Researcher: The target is an HTH LysR-type domain-containing protein from Gammaproteobacteria: MNKLRHMSLFAHIVESGSITAAAQSLDLSKSVVSQHLKSLEQDLGVTLLKRTTRRQSLTFAGKAFYEQCKVLNQTAQHAWHEAQ

The starting binder is a nanobody, numbered sequentially along its chain: QVQLQESGGGLVAAGGSLRLSCAASGNTRSINIMGWYRQAPGKERELVASITLSGITNYADSVKGRFTISRDNAKNTVYLAMASLKPEDTAVYYCAAIDISNFDPDEYNPDAWDYWGQGTQVTVSS

Structure prediction before any mutation:
Amino acid sequence: MNKLRHMSLFAHIVESGSITAAAQSLDLSKSVVSQHLKSLEQDLGVTLLKRTTRRQSLTFAGKAFYEQCKVLNQTAQHAWHEAQ
Amino acid sequence: QVQLQESGGGLVAAGGSLRLSCAASGNTRSINIMGWYRQAPGKERELVASITLSGITNYADSVKGRFTISRDNAKNTVYLAMASLKPEDTAVYYCAAIDISNFDPDEYNPDAWDYWGQGTQVTVSS
């Protein structure tokens, strides 16, 4: 799997605020978005999102990973802008 | 810690327009969702509009087509443009925000919102 694509996708999912909003934004099903999250967690060997009773939240690792994924996306966007 | 400061409230005639602003300060990197709640006298607080960091919006049915939420991520500021105002829009309007770590929140539940402003009064005269 393309690690960069998964990292970029994770940042977008987090910034969309929910699985439902991310799925709508990406024109994907909720199950596909959930599978991307599960696959990423398996590849990393850590839990990024945890579910308690009726809530989901980023774990400490999830928040830290998101910050790096955000930098990745911003750097890519900047590179495209500068090349134009 | 995040602080939210509203501005732009006031008195306006029915059919008029107002623009509310809310500036966030402090640890603003932790904010994902920003939005507006309102509370009319004798009523419960209700969500008016919200916008995510990625620009996804949500509106209460009662304000669709009249209100527009927007966000300037560089300034950590959210705006509510209110047009075609009605006396029933009279309320205290609260800026609110949800922390980035709180994922898939129930935006319609005030308890899901982590940070709150002090509120600004909007009064629409008939």

Where do they meet?

Modeller: The binder's CDR2 lies against target E15, S16 and A21. Its CDR3 reaches a largely hydrophobic patch around target I13, V14 and L49, and makes backbone hydrogen bonds to the target strand bearing Q56 and L58. All structures and binding changes here are computed, not measured.

Researcher: The first trial is F103->M in CDR3. The phenylalanine rests against target I13, V14, G17, S18, I19, L49 and Q56. Would this likely compromise the binder's hold?

Modeller: Unlikely; the predicted hold stays about the same. Methionine keeps the backbone bond to target Q56 and most of the packing, trading I19 for L58. A flexible hydrophobic chain apparently can replace the ring. The starting sequence remains the working design, which changes only when a trial improves on it.

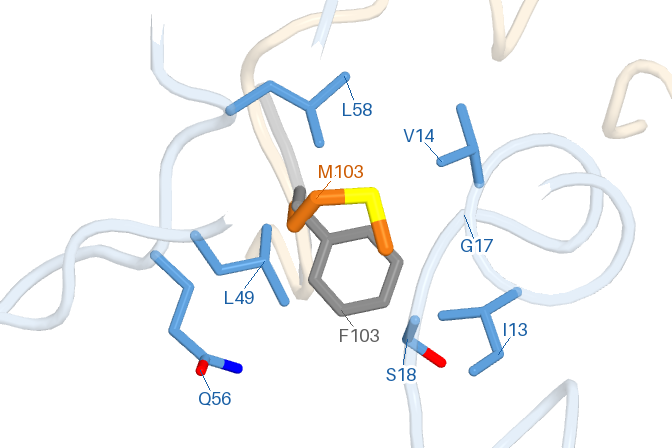
F103->M, with the old side chain gray, the new one orange, and target residues including I13, V14 and L49 blue. Throughout, dashed lines are the polar contacts of just the one model drawn; some don't hold up in repeat predictions, and the text doesn't count them.

Researcher: In S54->N/I100->M/F103->H/P105->T, binder S54 starts out bonded to target E15, I100 against V14, K63 and Y66, F103 in the patch, and P105 grazing G17. Does this variant bind less or more avidly?

Modeller: Far less avidly, by prediction, with no reliable pose. Polar histidine may suit the patch poorly, but the four mutations cannot be separated.

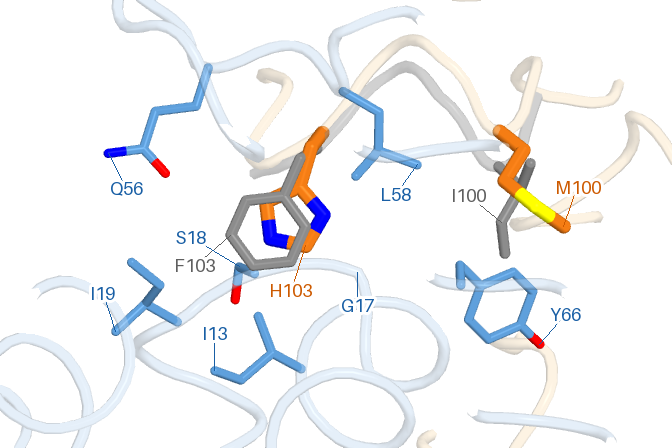
F103->H and I100->M near target I13, I19, Q56 and Y66.

Researcher: Binder N102 only brushes target R55 and Q56. Is binding preserved with N102->K?

Modeller: No, predicted binding is greatly reduced, and the binder's placement becomes uncertain. Such light contacts don't explain the loss.

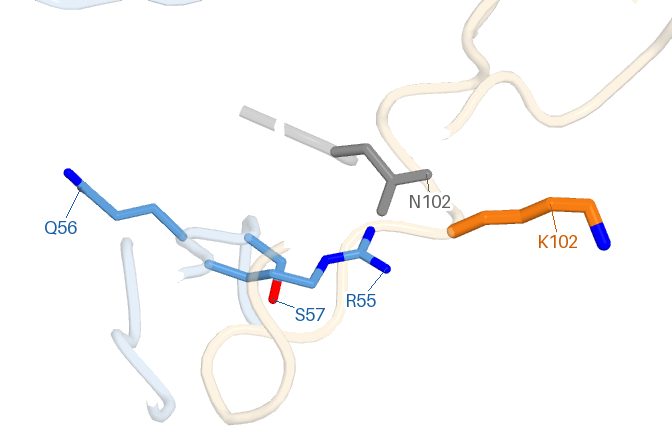
N102->K laid onto the earlier pose, beside target R55, Q56 and S57.

Researcher: Take N32->Y/S54->Q/I56->D/N102->Y. Binder N32 and S54 bond to the target backbone at V14 and E15, I56 leans on S16 and A21, and N102 is peripheral. Would the hold suffer?

Modeller: Yes, severely in the model, which finds no convincing pose. Larger residues might crowd the target helix, and aspartate replaces a hydrophobic contact with a charge, but no single cause is isolated.

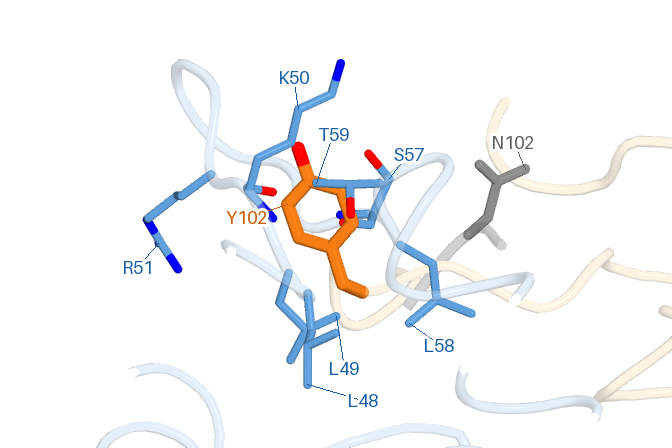
N102->Y laid onto the earlier pose, near target L49, K50, R51 and S57.

Researcher: Does P105->V, replacing the proline that skims target G17, bind less or more avidly than the working design?

Modeller: About equally avidly, as modelled. Valine makes no lasting target contact, so this side chain probably contributes little.

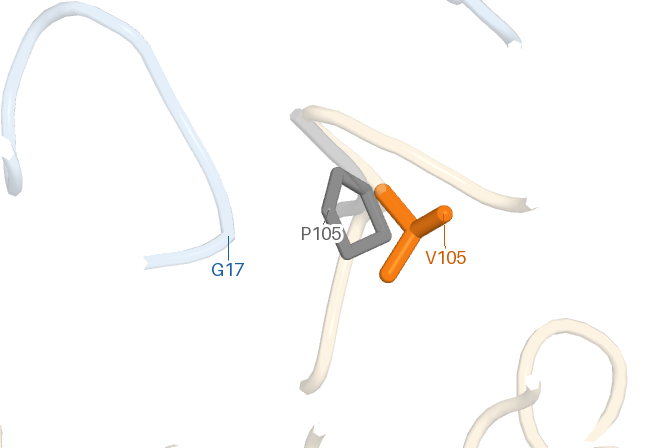
P105->V beside target G17.

Researcher: F103->N replaces the ring lying against target I13, V14 and L49. Is binding preserved?

Modeller: No, it is predicted to fall sharply, with no dependable pose. Asparagine is short and polar, and burying its amide costs hydrogen bonds to water. Since methionine is tolerated, the patch seems to need nonpolar bulk.

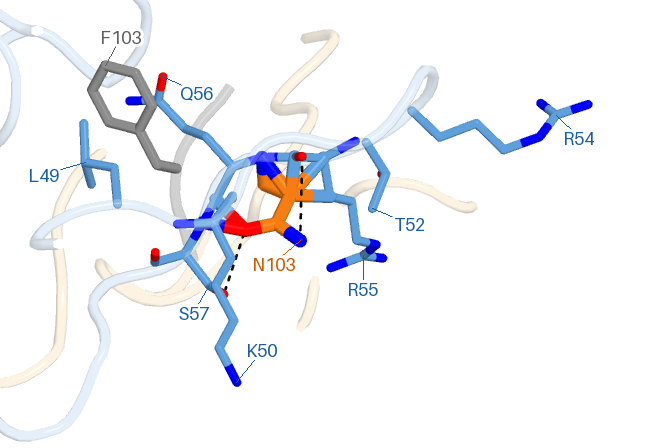
F103->N with target L49, R55, Q56 and S57.

Researcher: Binder S101 pairs its backbone with target L58. Would S101->F likely compromise the hold?

Modeller: Yes, the predicted hold is far weaker, and no pose is trustworthy. Backbone pairing keeps this position close to the target, perhaps leaving no room for a ring.

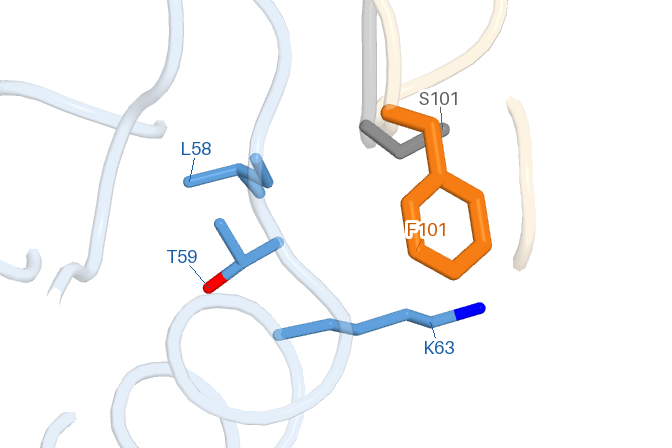
S101->F near target L58, T59 and K63.

Researcher: S54->N/I56->N changes the serine bonded to target E15 and the isoleucine covering S16 and A21. Less or more avid?

Modeller: Less avid, the model predicts. Binder N54 hydrogen-bonds to target S16 and N56 to the A21 backbone, while binder R29 gains a salt bridge to target E67. However, position 54 loses its bonds to E15, and the new polar contacts may not repay that.

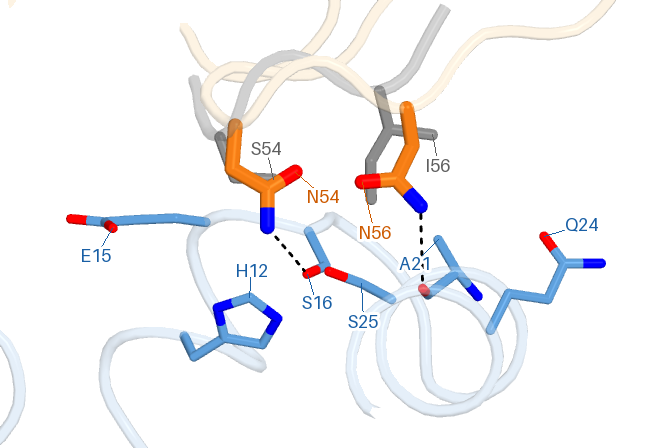
S54->N/I56->N near target E15, S16 and A21.

Researcher: Is binding preserved with N102->R, at the asparagine that lightly meets target R55 and Q56?

Modeller: Yes, essentially preserved in the prediction. Arginine sits near the similarly charged target R55, and binder L53 gains a backbone bond to target E15. Positive charge alone therefore seems not to explain the lysine result.

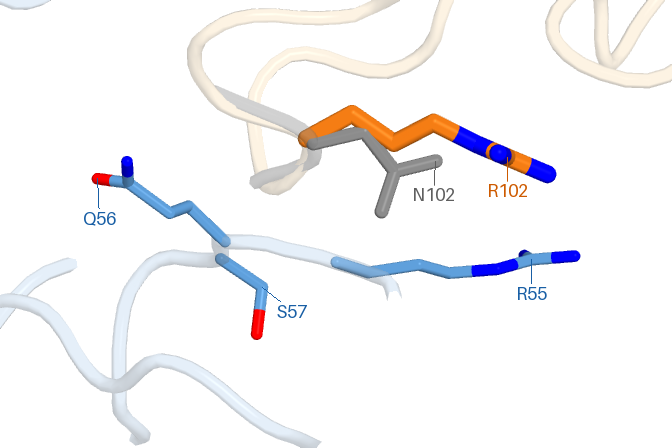
N102->R beside target R55, Q56 and S57.

Researcher: S101->A/F103->M changes both the serine paired with target L58 and the ring in the patch. Would that loosen the hold?

Modeller: Unlikely; the hold is predicted to tighten, and this becomes the working design. Binder A101 keeps the backbone bond and adds packing against target K63, while M103 occupies the patch. Binder R29 and I33 pick up target E67 and G17, respectively, though D104 lets go of G17 and S18. Methionine alone is neutral, so alanine probably helps, by itself or in partnership.

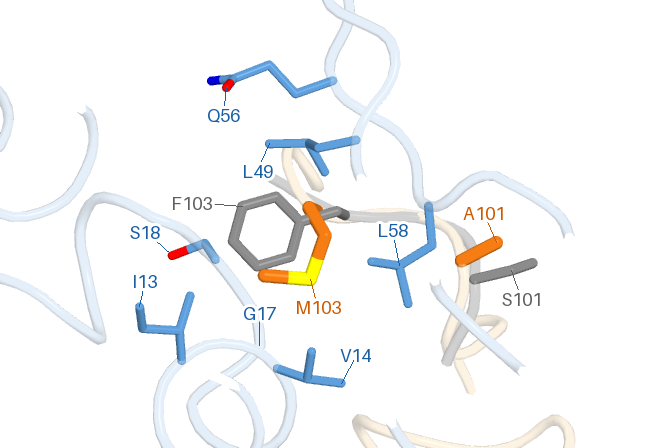
S101->A/F103->M among target I13, V14, L49, Q56 and L58.

Researcher: Consider I33->R/N58->D/A101->S/M103->L. Binder I33 touches target G17, N58 has no steady partner, A101 meets L58 and K63, and M103 fills the patch. Does it bind less or more avidly?

Modeller: Much less avidly, as computed. Binder L103 misses target I13 and S18, S101 loses K63, R33 only grazes S16, and D58 remains unengaged. Thinner packing is a plausible cause, though no one mutation can be blamed.

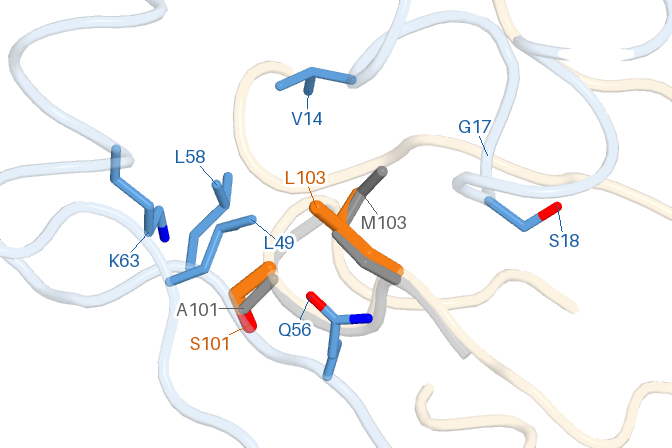
M103->L and A101->S near target V14, L49, L58 and K63.

Researcher: Binder D104 now makes only glancing contact with target R54, R55 and Q56. Does binding survive D104->G?

Modeller: It is greatly reduced in the model. Glycine bonds to the backbone of target G17. Binder M103 gains G17 but loses target L58, and binder I33 loses G17. Extra loop flexibility might cost something in this setting, but the contacts don't account for so large a drop.

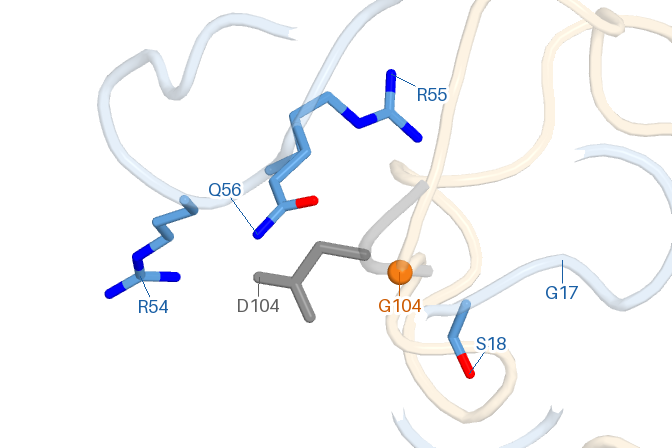
D104->G near target G17, S18, R55 and Q56.

Researcher: In R29->I/S54->Q/N102->Y/D104->H, binder R29 starts with a salt bridge to target E67, close to K70; S54 bonds to E15; and N102 and D104 hardly engage. Would the hold be compromised?

Modeller: Yes, heavily, by prediction, with no settled pose. Losing the salt bridge or lengthening residue 54 could contribute.

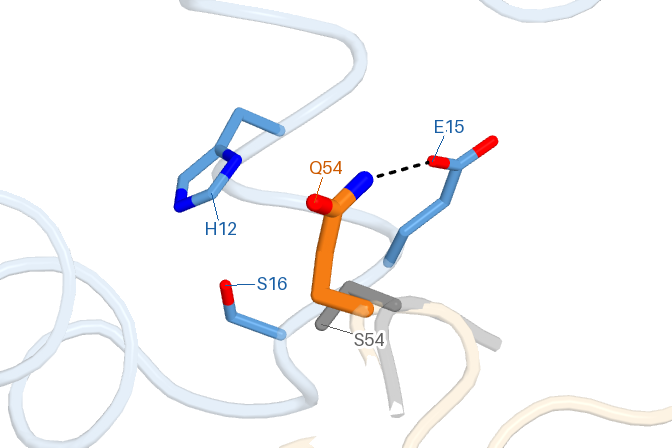
S54->Q beside target H12, E15 and S16.

Researcher: What about I33->A/I100->K/A101->G/D104->W? Binder I33 meets target G17, I100 meets V14 and Y66, A101 meets L58 and K63, and D104 is marginal. Less or more avid?

Modeller: Far less avid, the model says, and it cannot place the binder reliably. Lysine brings charge to a hydrophobic contact and glycine removes a packing methyl, either of which might matter.

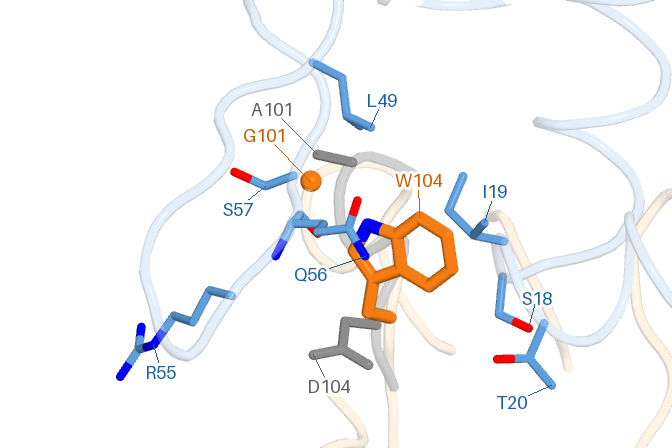
D104->W and A101->G laid onto the earlier pose, near target S18, I19, R55 and Q56.

Researcher: Is binding preserved with S54->D/I56->A, where the old residues contact target E15, S16 and A21?

Modeller: No, expected binding drops steeply, leaving no clear pose. Aspartate may repel target E15, while alanine offers less packing surface than isoleucine.

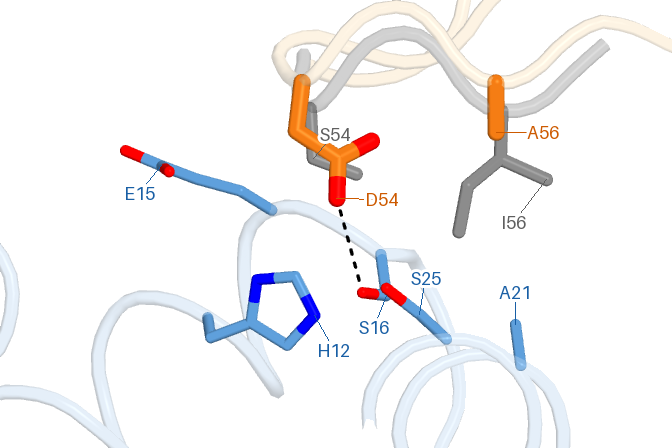
S54->D/I56->A near target E15, S16 and A21.

Researcher: L53->F/S54->R/A101->E/D104->I alters two residues bonded to target E15, the alanine paired with L58, and the aspartate near R55. Would it weaken the hold?

Modeller: Yes, greatly, and the predicted pose shifts. Binder I104 enters the patch at target I13 and V14, E101 loses the L58 bond, and F53 disengages, although binder R54 still reaches E15. The contacts of binder R29, N32 and I33 vanish too. New CDR3 hydrogen bonds apparently cannot make up for this rearrangement.

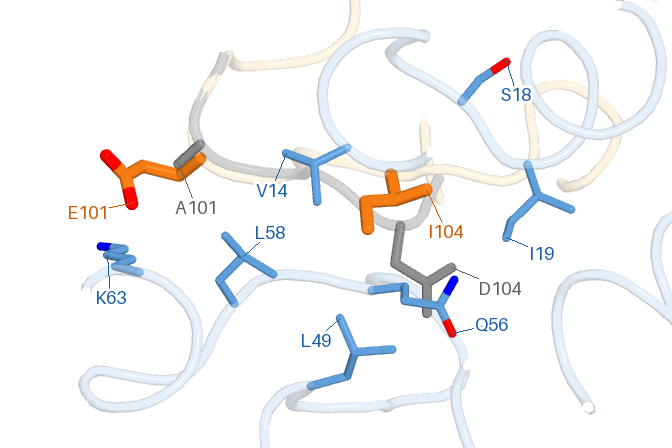
D104->I and A101->E, with the old binder laid onto the new pose, near target V14, I19, Q56 and L58.

Researcher: Binder I33, in CDR1, rests on target G17. Does I33->T bind less or more avidly?

Modeller: More avidly, by prediction, so it joins the working design. Threonine scarcely reaches G17. A smaller, more polar residue may sit more comfortably beside that target loop, but the contacts don't explain the gain.

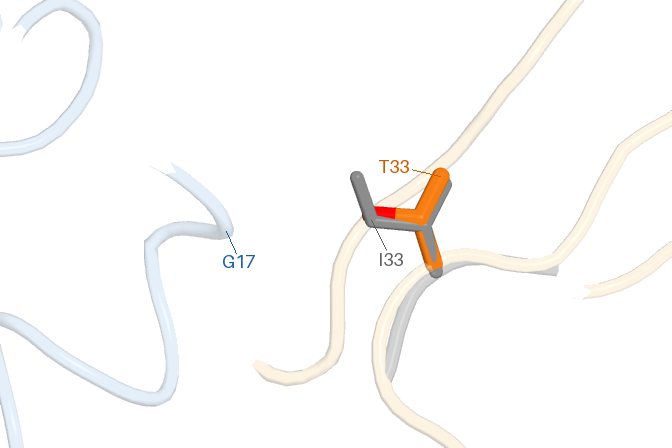
I33->T beside target G17.

Researcher: Now N32->G/S54->A/N102->K/D104->G. Binder N32 bonds to target V14, S54 bonds to E15, and N102 brushes G17 and Q56. D104 currently lies against R55 and Q56, bonding to the latter's backbone. Is binding preserved?

Modeller: Preserved and improved in the model, and all four mutations are carried forward. Binder G32 has no steady contact, A54 drops one hydrogen bond but retains backbone pairing and packing with target E15, and K102 sits near R55. G104 bonds to the G17 backbone, while M103 gains G17 but loses L58 and a backbone bond to I19. N102->K and D104->G each fare very badly alone in earlier designs, so their effects seem to depend on the surrounding sequence.

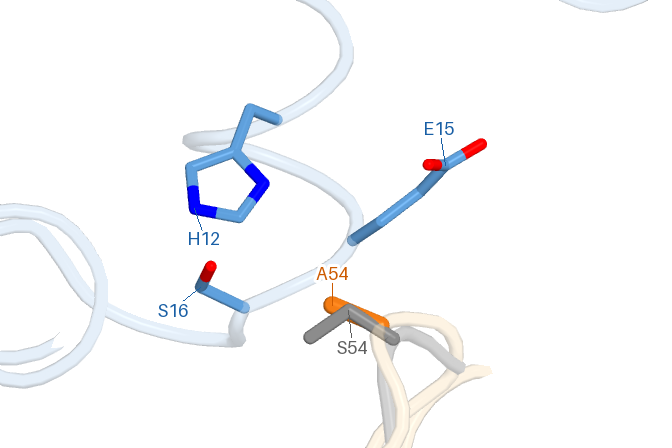
S54->A beside target H12, E15 and S16.

Researcher: Binder T52 bonds to the target's E15 backbone and touches S16, while K102 neighbours R55. Would T52->N/K102->D likely compromise the hold?

Modeller: Yes, the predicted hold weakens, so neither is kept. Binder D102 forms a salt bridge with target R55, and N52 moves its hydrogen bond to the S16 backbone. Losing the E15 bond may outweigh the better charge pairing, though neither mutation is tested alone.

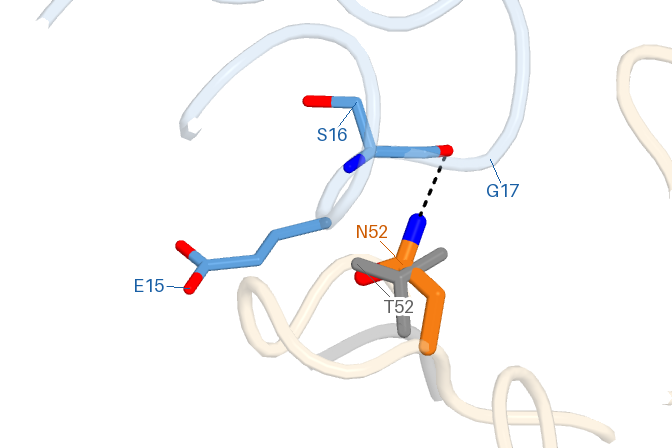
T52->N beside target E15, S16 and G17.

Researcher: Which design is best overall?

Modeller: The one carrying N32->G/I33->T/S54->A/S101->A/N102->K/F103->M/D104->G. It has a confidently modelled interface and is predicted to bind far better than the start.

Its sequence is: QVQLQESGGGLVAAGGSLRLSCAASGNTRSIGTMGWYRQAPGKERELVASITLAGITNYADSVKGRFTISRDNAKNTVYLAMASLKPEDTAVYYCAAIDIAKMGPDEYNPDAWDYWGQGTQVTVSS

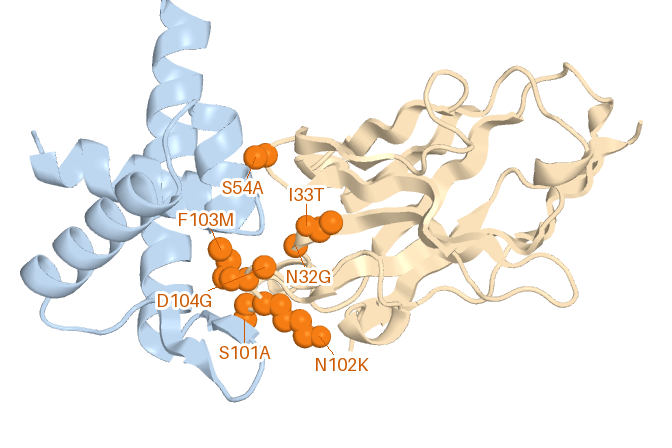
The whole final complex, target pale blue and binder pale orange, with side chains that differ from the start as orange spheres.

Researcher: What does this target want from a binder?

Modeller: The predictions favor backbone pairing around a hydrophobic centre. Binder L53 and A54 pair with target E15, A101 with L58, M103 with Q56, and G104 with G17. Binder position 103 suits methionine or phenylalanine against target I13, V14 and L49. Beside it, the best design retains binder I100 on target V14 and Y66, I56 on S16 and A21, and T52 bonded to E15.

They also favor small side chains at binder positions 54 and 101, where the backbones come close. They disfavor polar residues at 103 and a ring at 101, and every combination that enlarges 54 does worse. Binder positions 102 and 104 depend on context, and an added salt bridge or hydrogen bond is no guarantee of better predicted binding when existing contacts are lost.